# Side-chain swaps in a minibinder against ribosomal protein uL18

The target was large ribosomal subunit protein uL18 from Bacteria candidate phyla, or a domain of it: MANKQLAKQKRRQLRTRSKFHGTAERPRLSVYRSNKSIYAQAINDDTSKTTVSVKGSTLTLKKGMTKSDLAYEVGKSIASKLITKKIKAVVFDRGMYAYKGRVKKLAEGLRDGKITV

The starting design was a 94-residue minibinder: SLEMVKELKKIKERELEKLDDIAEALMDALMTITALMNFAHDNMGKEKAKKVIKVLSKLYNIVEDMYNAVAFEADIVEDIIEDLQEEEEELEAQ

Here is the predicted structure of the unmutated complex.
Amino acid sequence: MANKQLAKQKRRQLRTRSKFHGTAERPRLSVYRSNKSIYAQAINDDTSKTTVSVKGSTLTLKKGMTKSDLAYEVGKSIASKLITKKIKAVVFDRGMYAYKGRVKKLAEGLRDGKITV
Amino acid sequence: SLEMVKELKKIKERELEKLDDIAEALMDALMTITALMNFAHDNMGKEKAKKVIKVLSKLYNIVEDMYNAVAFEADIVEDIIEDLQEEEEELEAQ
């Protein structure tokens, strides 16, 4: 089994800087997570200004919510803030994560909040 | 042996917990850096803000690289724990 080679490939992927670029009209949504929380921010890369951000730990949660439910609500919260600023679309930057699980749930929250992903 | 598998899994679970704590601290640092960049945008003149944001952006990239390294290591440790869990279940079924 080539686990050391697989780990080496994963390390090389970590060195790759993001290829996504956000603008004022379509900011780049960056996502960061741990086992306990998820954080997302919408960035205008032309000015290096963060347009909106949400950390999952700041949301009021109902009892029994899962990590996936939290990710969905973070997506909805980001969408609400973007709509208030008349922004309707983002460039989704999944970073090192596959588009599945909590990352996908966050994107679903954005879409349900009427943001083009 | 079953005892060896159980002990190694426990060690890896502790390792994962520490990696997760580090990831949380790095996420908090990223938040702080972006807040400082926005503060510079909102409270400094255009030329001074540009210089401050350039430095903060370099710091952001360094911290993000550290976060990505920790998060990938955590993914590897999670895979190891899953493998050890499967081996434990196989040994207990014997």

The site centred on target strands bearing Tyr32, Tyr39 and Gln41, bordered by loops and basic side chains. The binder's first helix ran across them from target Asn35 to Lys49, while its second reached target Arg17, Tyr32, Met96 and Tyr97.

All structures and changes in binding described here were computed, not measured. Each new design was made from, and compared with, the best so far, called the working design.

## Around target Tyr32

Design 1, Y60H/A69E, was predicted to outperform the starting design. Binder Tyr60 had hydrogen-bonded to target Tyr32 and Gln41; the shorter histidine kept only the Gln41 bond, and binder Thr34 lost its own bond to Gln41. Position 69 made no lasting contact before or after. The contacts did not explain the gain, but both swaps were carried forward.

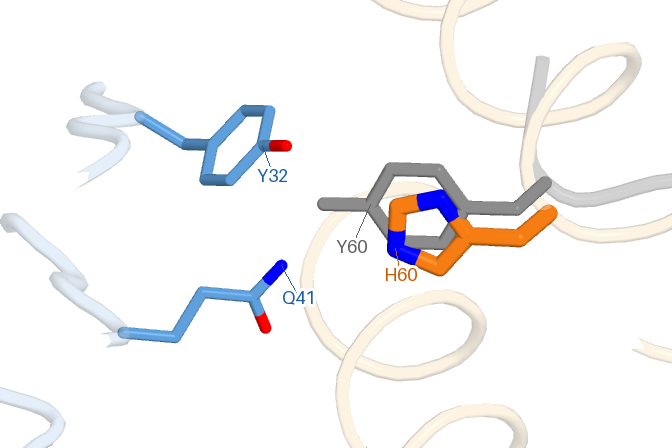
Y60H beside target Tyr32 and Gln41, with the old side chain gray, the new one orange and the target's residues blue. Throughout, dashed lines are the polar contacts of just the one model drawn; the text counts only contacts that most of the models share.

Predicted affinity after E24D/Y67F, design 2, stood level with that of the working design. The shortened acid at binder position 24 kept its salt bridge to target Lys55 but let go of Ser34, Lys36 and Ser37. Binder Phe67, lacking a hydroxyl, lost the hydrogen bonds to target Tyr97 and the Arg33 backbone, yet its ring lay against Tyr32 and Arg33. Packing may have compensated for the lost bonds. Neither swap was kept.

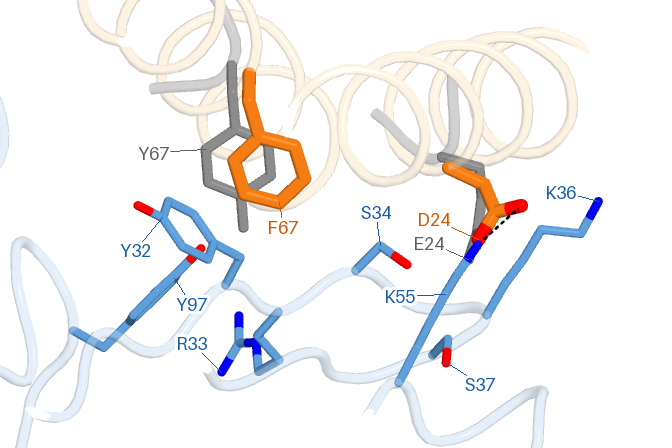
E24D/Y67F with target Tyr32, Arg33, Ser34, Lys55 and Tyr97.

With Y67R/D75N, design 3 was expected to bind far less avidly. Binder Tyr67 had rested on target Tyr32, and binder Asp75 had paired with target Arg33. The new complex could not be modelled reliably, leaving its contacts unknown. Losing a ring and shifting charge toward positive beside a basic surface were both plausible causes. The pair was discarded.

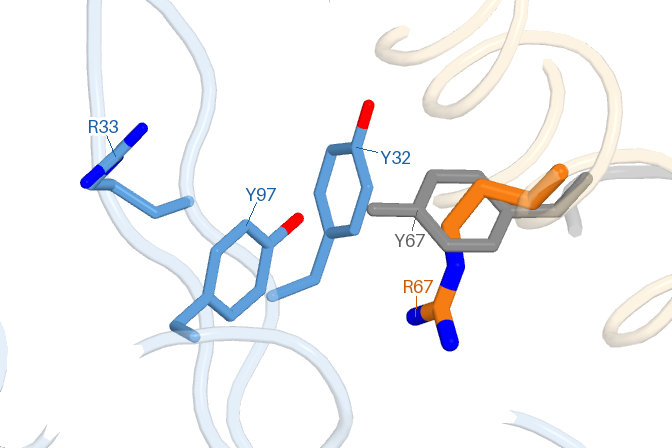
Y67R with target Tyr32, Arg33 and Tyr97.

## The first helix and the strand at target Thr50

With M37R, design 4 appeared in the model to bind more tightly. Binder Met37 had only grazed target Ser48, whereas arginine packed against it. A turn away, binder Thr34 regained its hydrogen bond to target Gln41 and settled against Thr50. No new salt bridge appeared, so the benefit probably came from a long side chain with a polar tip fitting this polar edge. Arg37 joined the working design.

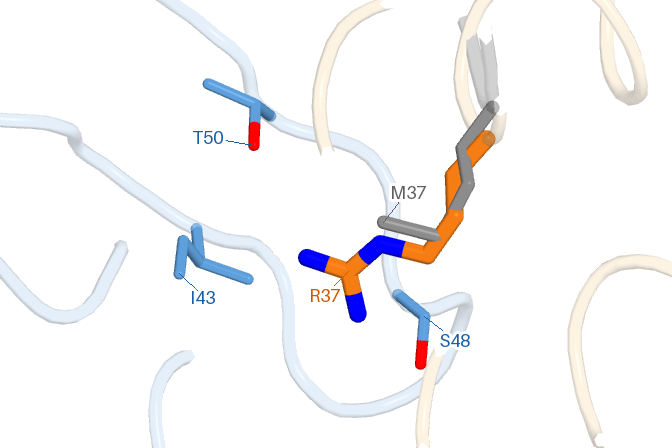
M37R with target Ile43, Ser48 and Thr50.

By calculation, T34N/N68T in design 5 was neutral. The amide of binder Asn34 hydrogen-bonded to target Tyr39 and Thr50 as well as Gln41, while binder Thr68 leaned on target Met96 as asparagine had. Binder Met27, however, slipped off target Ile38. The working design stayed as it was.

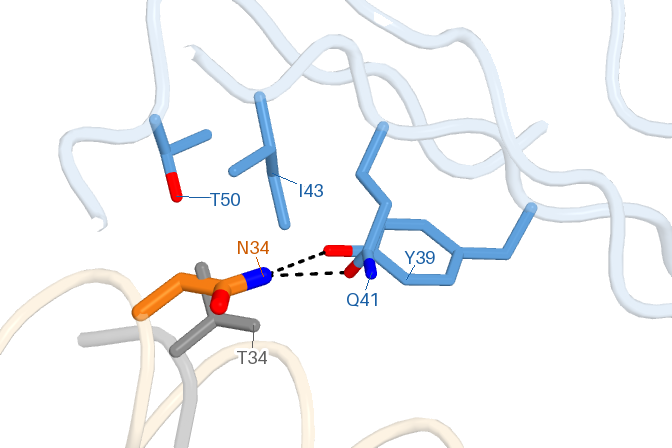
T34N with target Tyr39, Gln41, Ile43 and Thr50.

Design 6, T34N alone, was predicted to match the working design. Asparagine preserved the contacts with target Gln41 and Thr50 and added a bond to Tyr39, but binder Met27 again left target Ile38. The extra bond may merely have repaid the lost packing and the cost of stripping water from an amide. Thr34 remained.

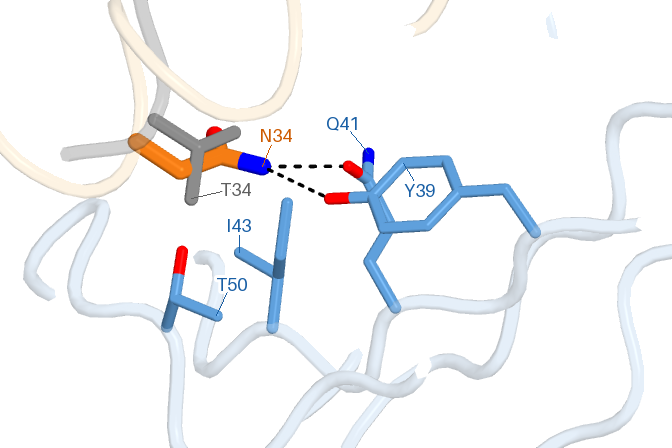
T34N near target Tyr39, Gln41 and Thr50.

Computed affinity after D21E/R37L, design 7, fell below that of the working design. Although its charge was unchanged, binder Glu21 did not hold the salt bridge that aspartate had made with target Lys36. Binder Leu37 scarcely reached target Ser48, where arginine had packed. Either loss could have been responsible, and both swaps were dropped.

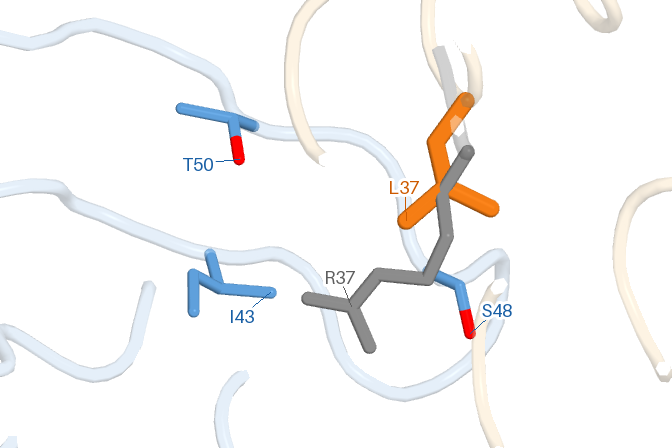
R37L with target Ile43, Ser48 and Thr50.

With A35E, design 8 was expected to bind much as before. Neither alanine nor glutamate at binder position 35 engaged the target steadily, suggesting that an added acid did little without a partner in reach. The swap was not retained.

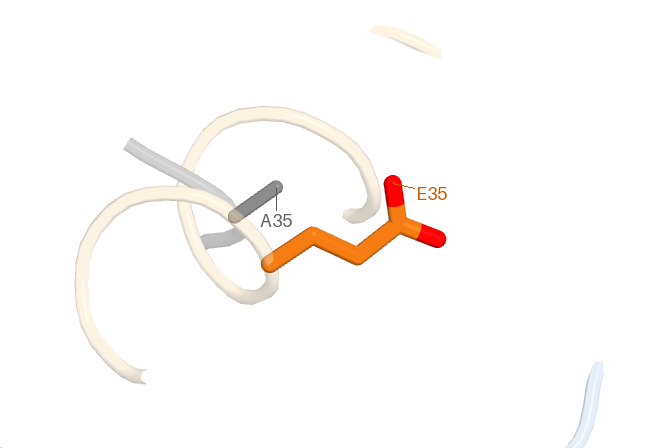
A35E, with no target residue close enough to be drawn.

## The loop at target Ser34 and Asn35

With L16F/A23V, design 9 was modelled as binding more tightly. Binder Leu16 and Ala23 had only brushed target Asn35 and Ser34, respectively, and their larger replacements packed against those residues. Binder Met27 also reached target Ser34, and binder Asp79 paired with target Lys10, although binder Asp20 and Glu78 lost hydrogen bonds to target Asn35. A snugger fit around the loop was the likely benefit, with neither swap separately tested. Both entered the working design.

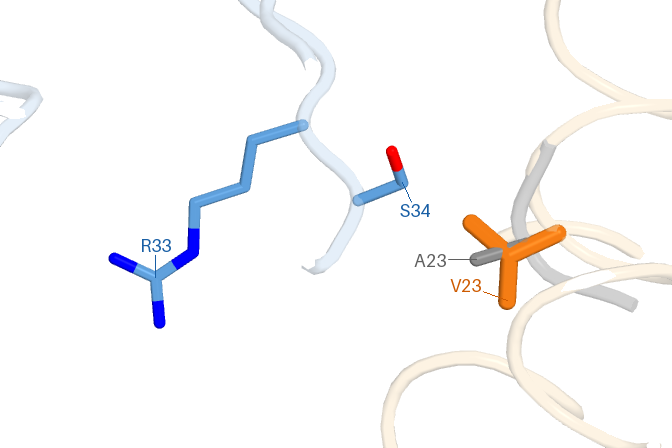
A23V with target Arg33 and Ser34.

## The central strands and their flanks

The calculation found E7A/H60Y, design 10, to be neutral. Binder position 7 had no steady contact in either form. Restoring Tyr60 recovered the hydrogen bond to target Tyr32 alongside that to Gln41, while binder Asp79 lost its bridge to target Lys10. Either ring seemed acceptable at position 60 in this setting, and the swaps were left behind.

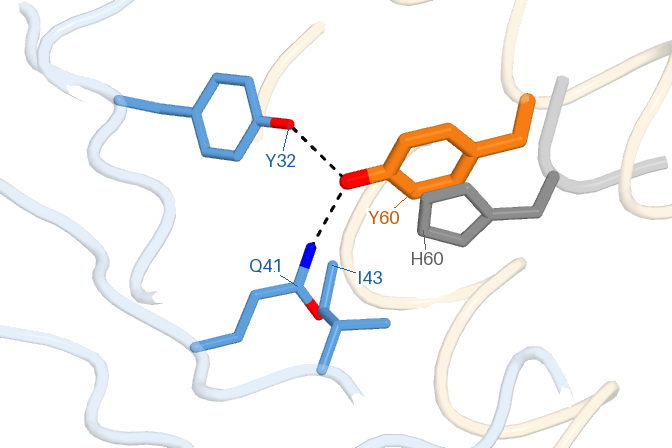
H60Y with target Tyr32, Gln41 and Ile43.

Design 11, N38H/E64I, left the working design the better predicted binder by a wide margin. Binder His38 kept the bond to the backbone of target Thr50 and added packing there, but nearby binder His41 lost its hold on target Thr47. Binder Arg37 also traded packing on target Ser48 for a backbone bond. On the second helix, Ile64 still touched target Tyr32 but could not hydrogen-bond to it as glutamate had. Crowding at position 38, an unsatisfied target hydroxyl, or both might have been to blame. The pair was rejected.

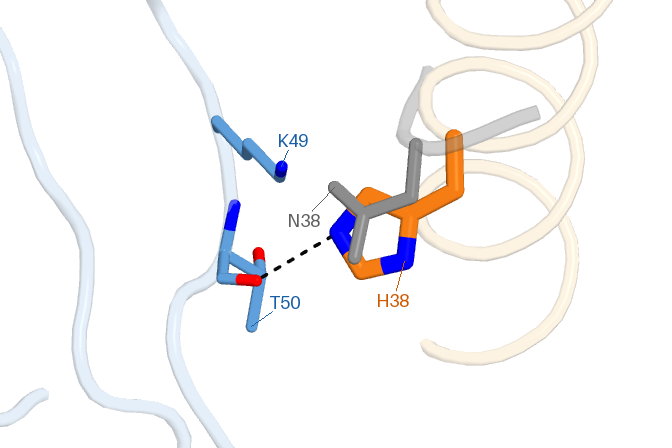
N38H with target Lys49 and Thr50.

Predicted affinity after N68Y, design 12, was level with that of the working design. Binder Asn68 had lain against target Leu14 and Met96; tyrosine kept Met96 and exchanged Leu14 for Arg15. Binder Phe72 and Asp79 lost their respective contacts with target Leu14 and Lys10. The larger ring seemed only to redistribute contact and was not adopted.

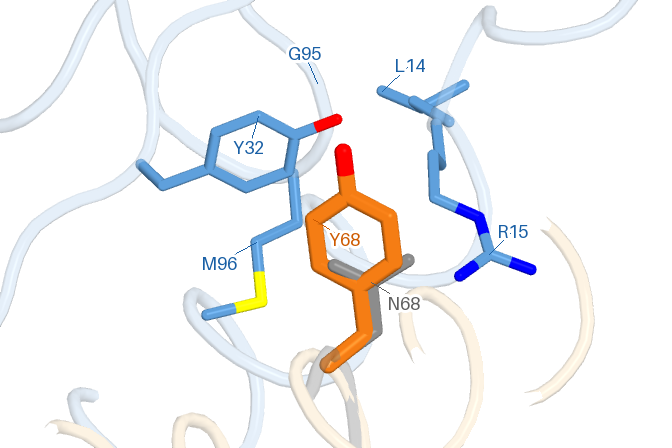
N68Y with target Leu14, Arg15 and Met96.

With D28E, design 13 was expected to bind about as avidly as before. Both acids at binder position 28 formed a salt bridge with target Lys55, whose flexible side chain presumably accommodated the extra methylene. Asp28 stayed.

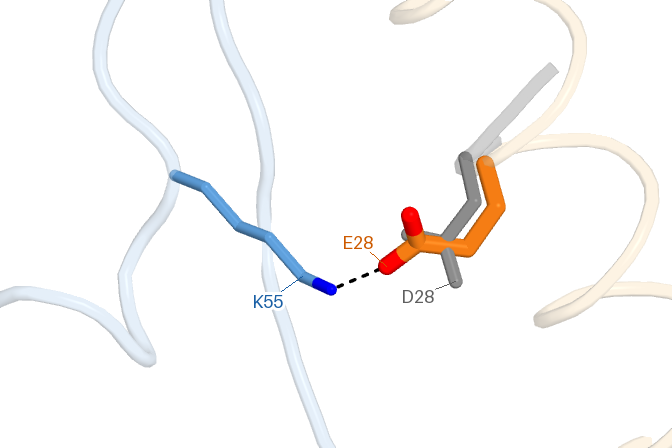
D28E with target Lys55.

With H60Y/Y67I, design 14 appeared in the model to bind less tightly. Binder Tyr60 again bonded to target Tyr32 and Gln41. Binder Ile67 still touched target Tyr32 but lost the bonds to Tyr97 and the Arg33 backbone. Since Tyr60 had been tolerated in design 10, suspicion fell on Ile67. Phenylalanine had shed the same bonds in design 2 without a net penalty, so the flat aromatic ring may have mattered more than its hydroxyl. Neither swap was kept.

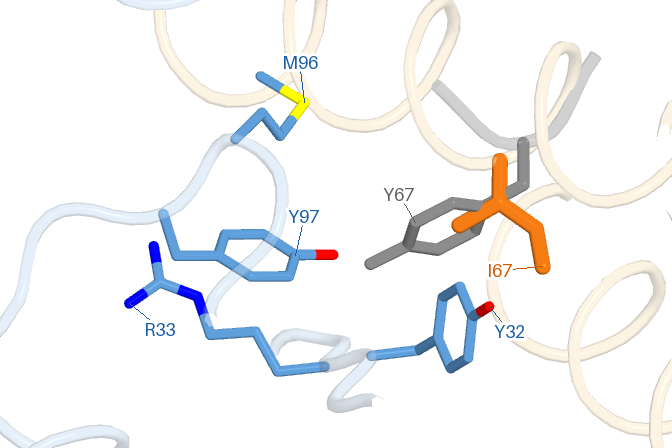
Y67I with target Tyr32, Arg33, Met96 and Tyr97.

By calculation, R37Q/D65V in design 15 compromised binding. Binder Gln37 made only glancing contact with target Ser48, and binder Thr34 lost target Gln41 and Thr50, undoing the contacts gained with arginine. Binder Val65 could not replace the salt bridge from aspartate to target Arg17 and merely skimmed Arg15. The costs could not be separated, and the pair was set aside.

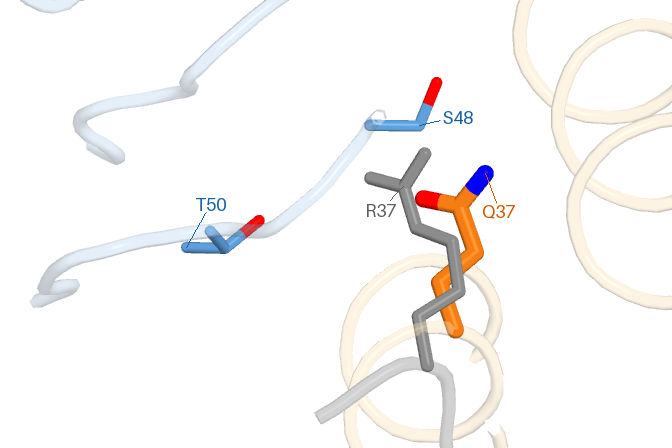
R37Q with target Ser48 and Thr50.

Design 16, E69A, was predicted to equal the working design. Binder Glu69 had hardly met target Leu14, and alanine made no stable contact. With design 10, this meant that each swap from design 1 had been reversed without clear cost, leaving that early gain unexplained. Glu69 remained.

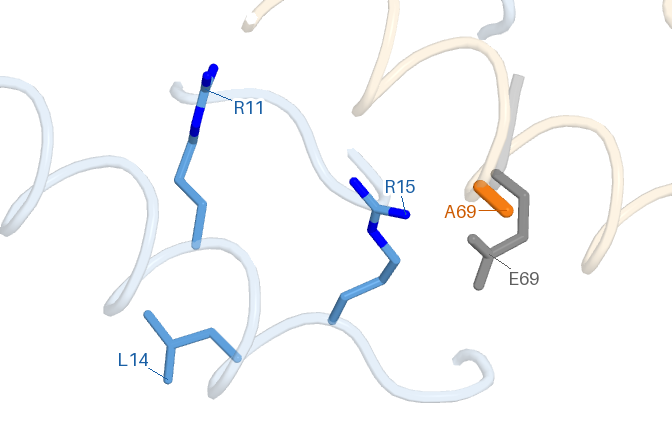
E69A with target Arg11, Leu14 and Arg15.

Computed affinity after V23T/M27Y, design 17, stood far below that of the working design. Binder Thr23 packed against target Ser34 as valine had, though with a hydroxyl in place of a methyl. Binder Tyr27 kept methionine's contacts with target Tyr32, Arg33 and Ser34 but met Tyr39 instead of Ile38. Losing Ile38 had been tolerated in designs 5 and 6, so a rigid ring in a tight space, or the burial of new polar groups, seemed a likelier cause. Both swaps were discarded.

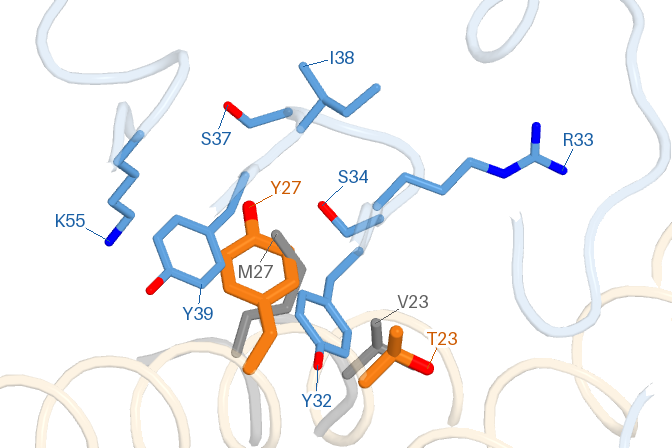
V23T/M27Y with target Tyr32, Arg33, Ser34, Ile38 and Tyr39.

## The patch at target Leu14 and Met96

With N68Y/I76V, design 18 was expected to bind just as before. Binder Tyr68 again reached target Arg15 and Met96, while both it and binder Phe72 ended up clear of target Leu14. Binder position 76 had no persistent contact as isoleucine or valine. The result agreed with design 12, and the working design was unchanged.

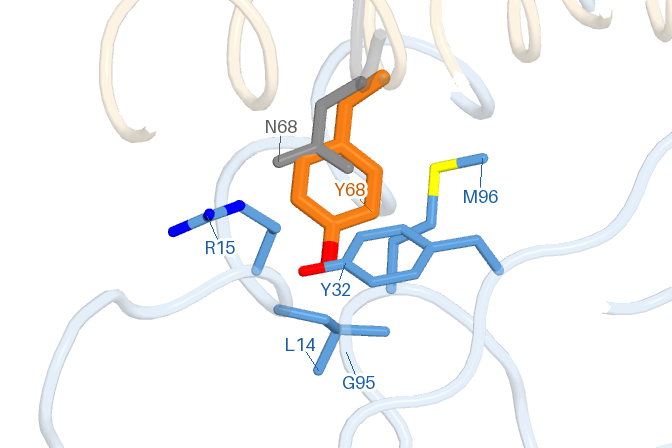
N68Y near target Leu14, Arg15, Tyr32 and Met96.

With N68H, design 19 was modelled as binding about as tightly as the working design. Histidine kept asparagine's contact with target Met96 but not Leu14, and binder Asp79 lost its bridge to target Lys10. Every residue tried at position 68 reached target Met96, which may explain the tolerance there. Asn68 was retained.

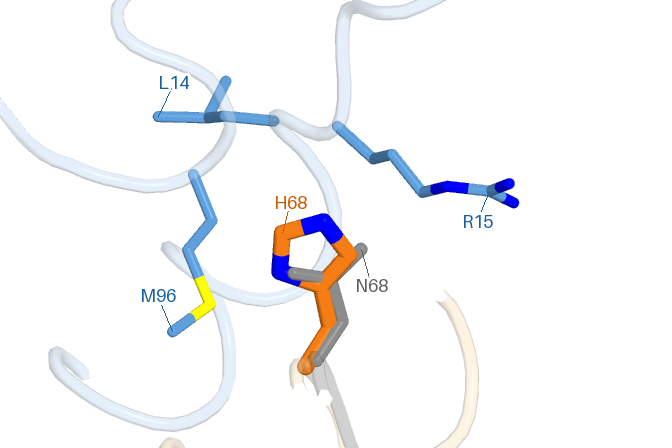
N68H with target Leu14, Arg15 and Met96.

## The interface as a whole

The best design overall was design 9, which carried L16F/A23V/M37R/Y60H/A69E and was predicted to bind far better than the start, with a confidently modelled interface.

Its sequence was: SLEMVKELKKIKEREFEKLDDIVEALMDALMTITALRNFAHDNMGKEKAKKVIKVLSKLHNIVEDMYNEVAFEADIVEDIIEDLQEEEEELEAQ

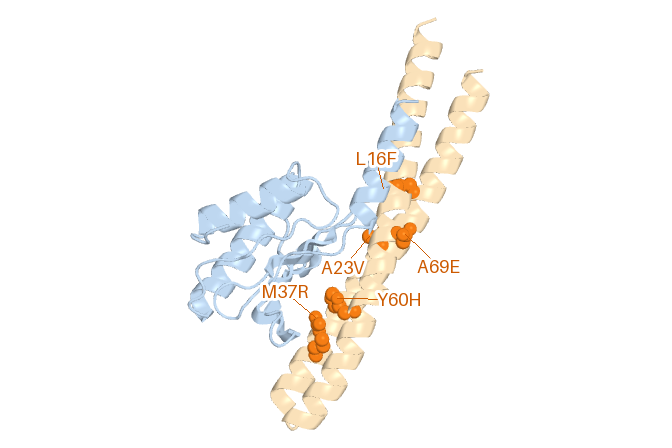
The final complex, with the target pale blue, the binder pale orange and the side chains that differ from the start as orange spheres.

The predictions favored a nonpolar centre against target Tyr32 to Tyr39, supplied by binder Met27, Leu30 and Met31 and an aromatic ring at position 67. Binder Phe16 and Val23 together extended this packing over the target's Ser34 and Asn35. Along the polar strands, the preferred binder had a long arginine at 37, Asn38 and His41 bonding to the target backbone, and hydrogen-bonding residues at 34, 60 and 64. Around the rim, binder acids at 21, 24, 28, 42 and 65 faced target Lys36, Lys55, Lys49 and Arg17.

Binder positions 28, 34, 35, 68 and 69 accepted the alternatives tried singly, and extra hydrogen bonds alone did not ensure a predicted gain. The warnings all came from paired swaps and are therefore tentative. The predictions disfavored designs that removed the ring at 67, shortened Arg37 while breaking a salt bridge at 21 or 65, enlarged Asn38 while making position 64 nonpolar, or put a polar residue at 23 beside a bulky ring at 27.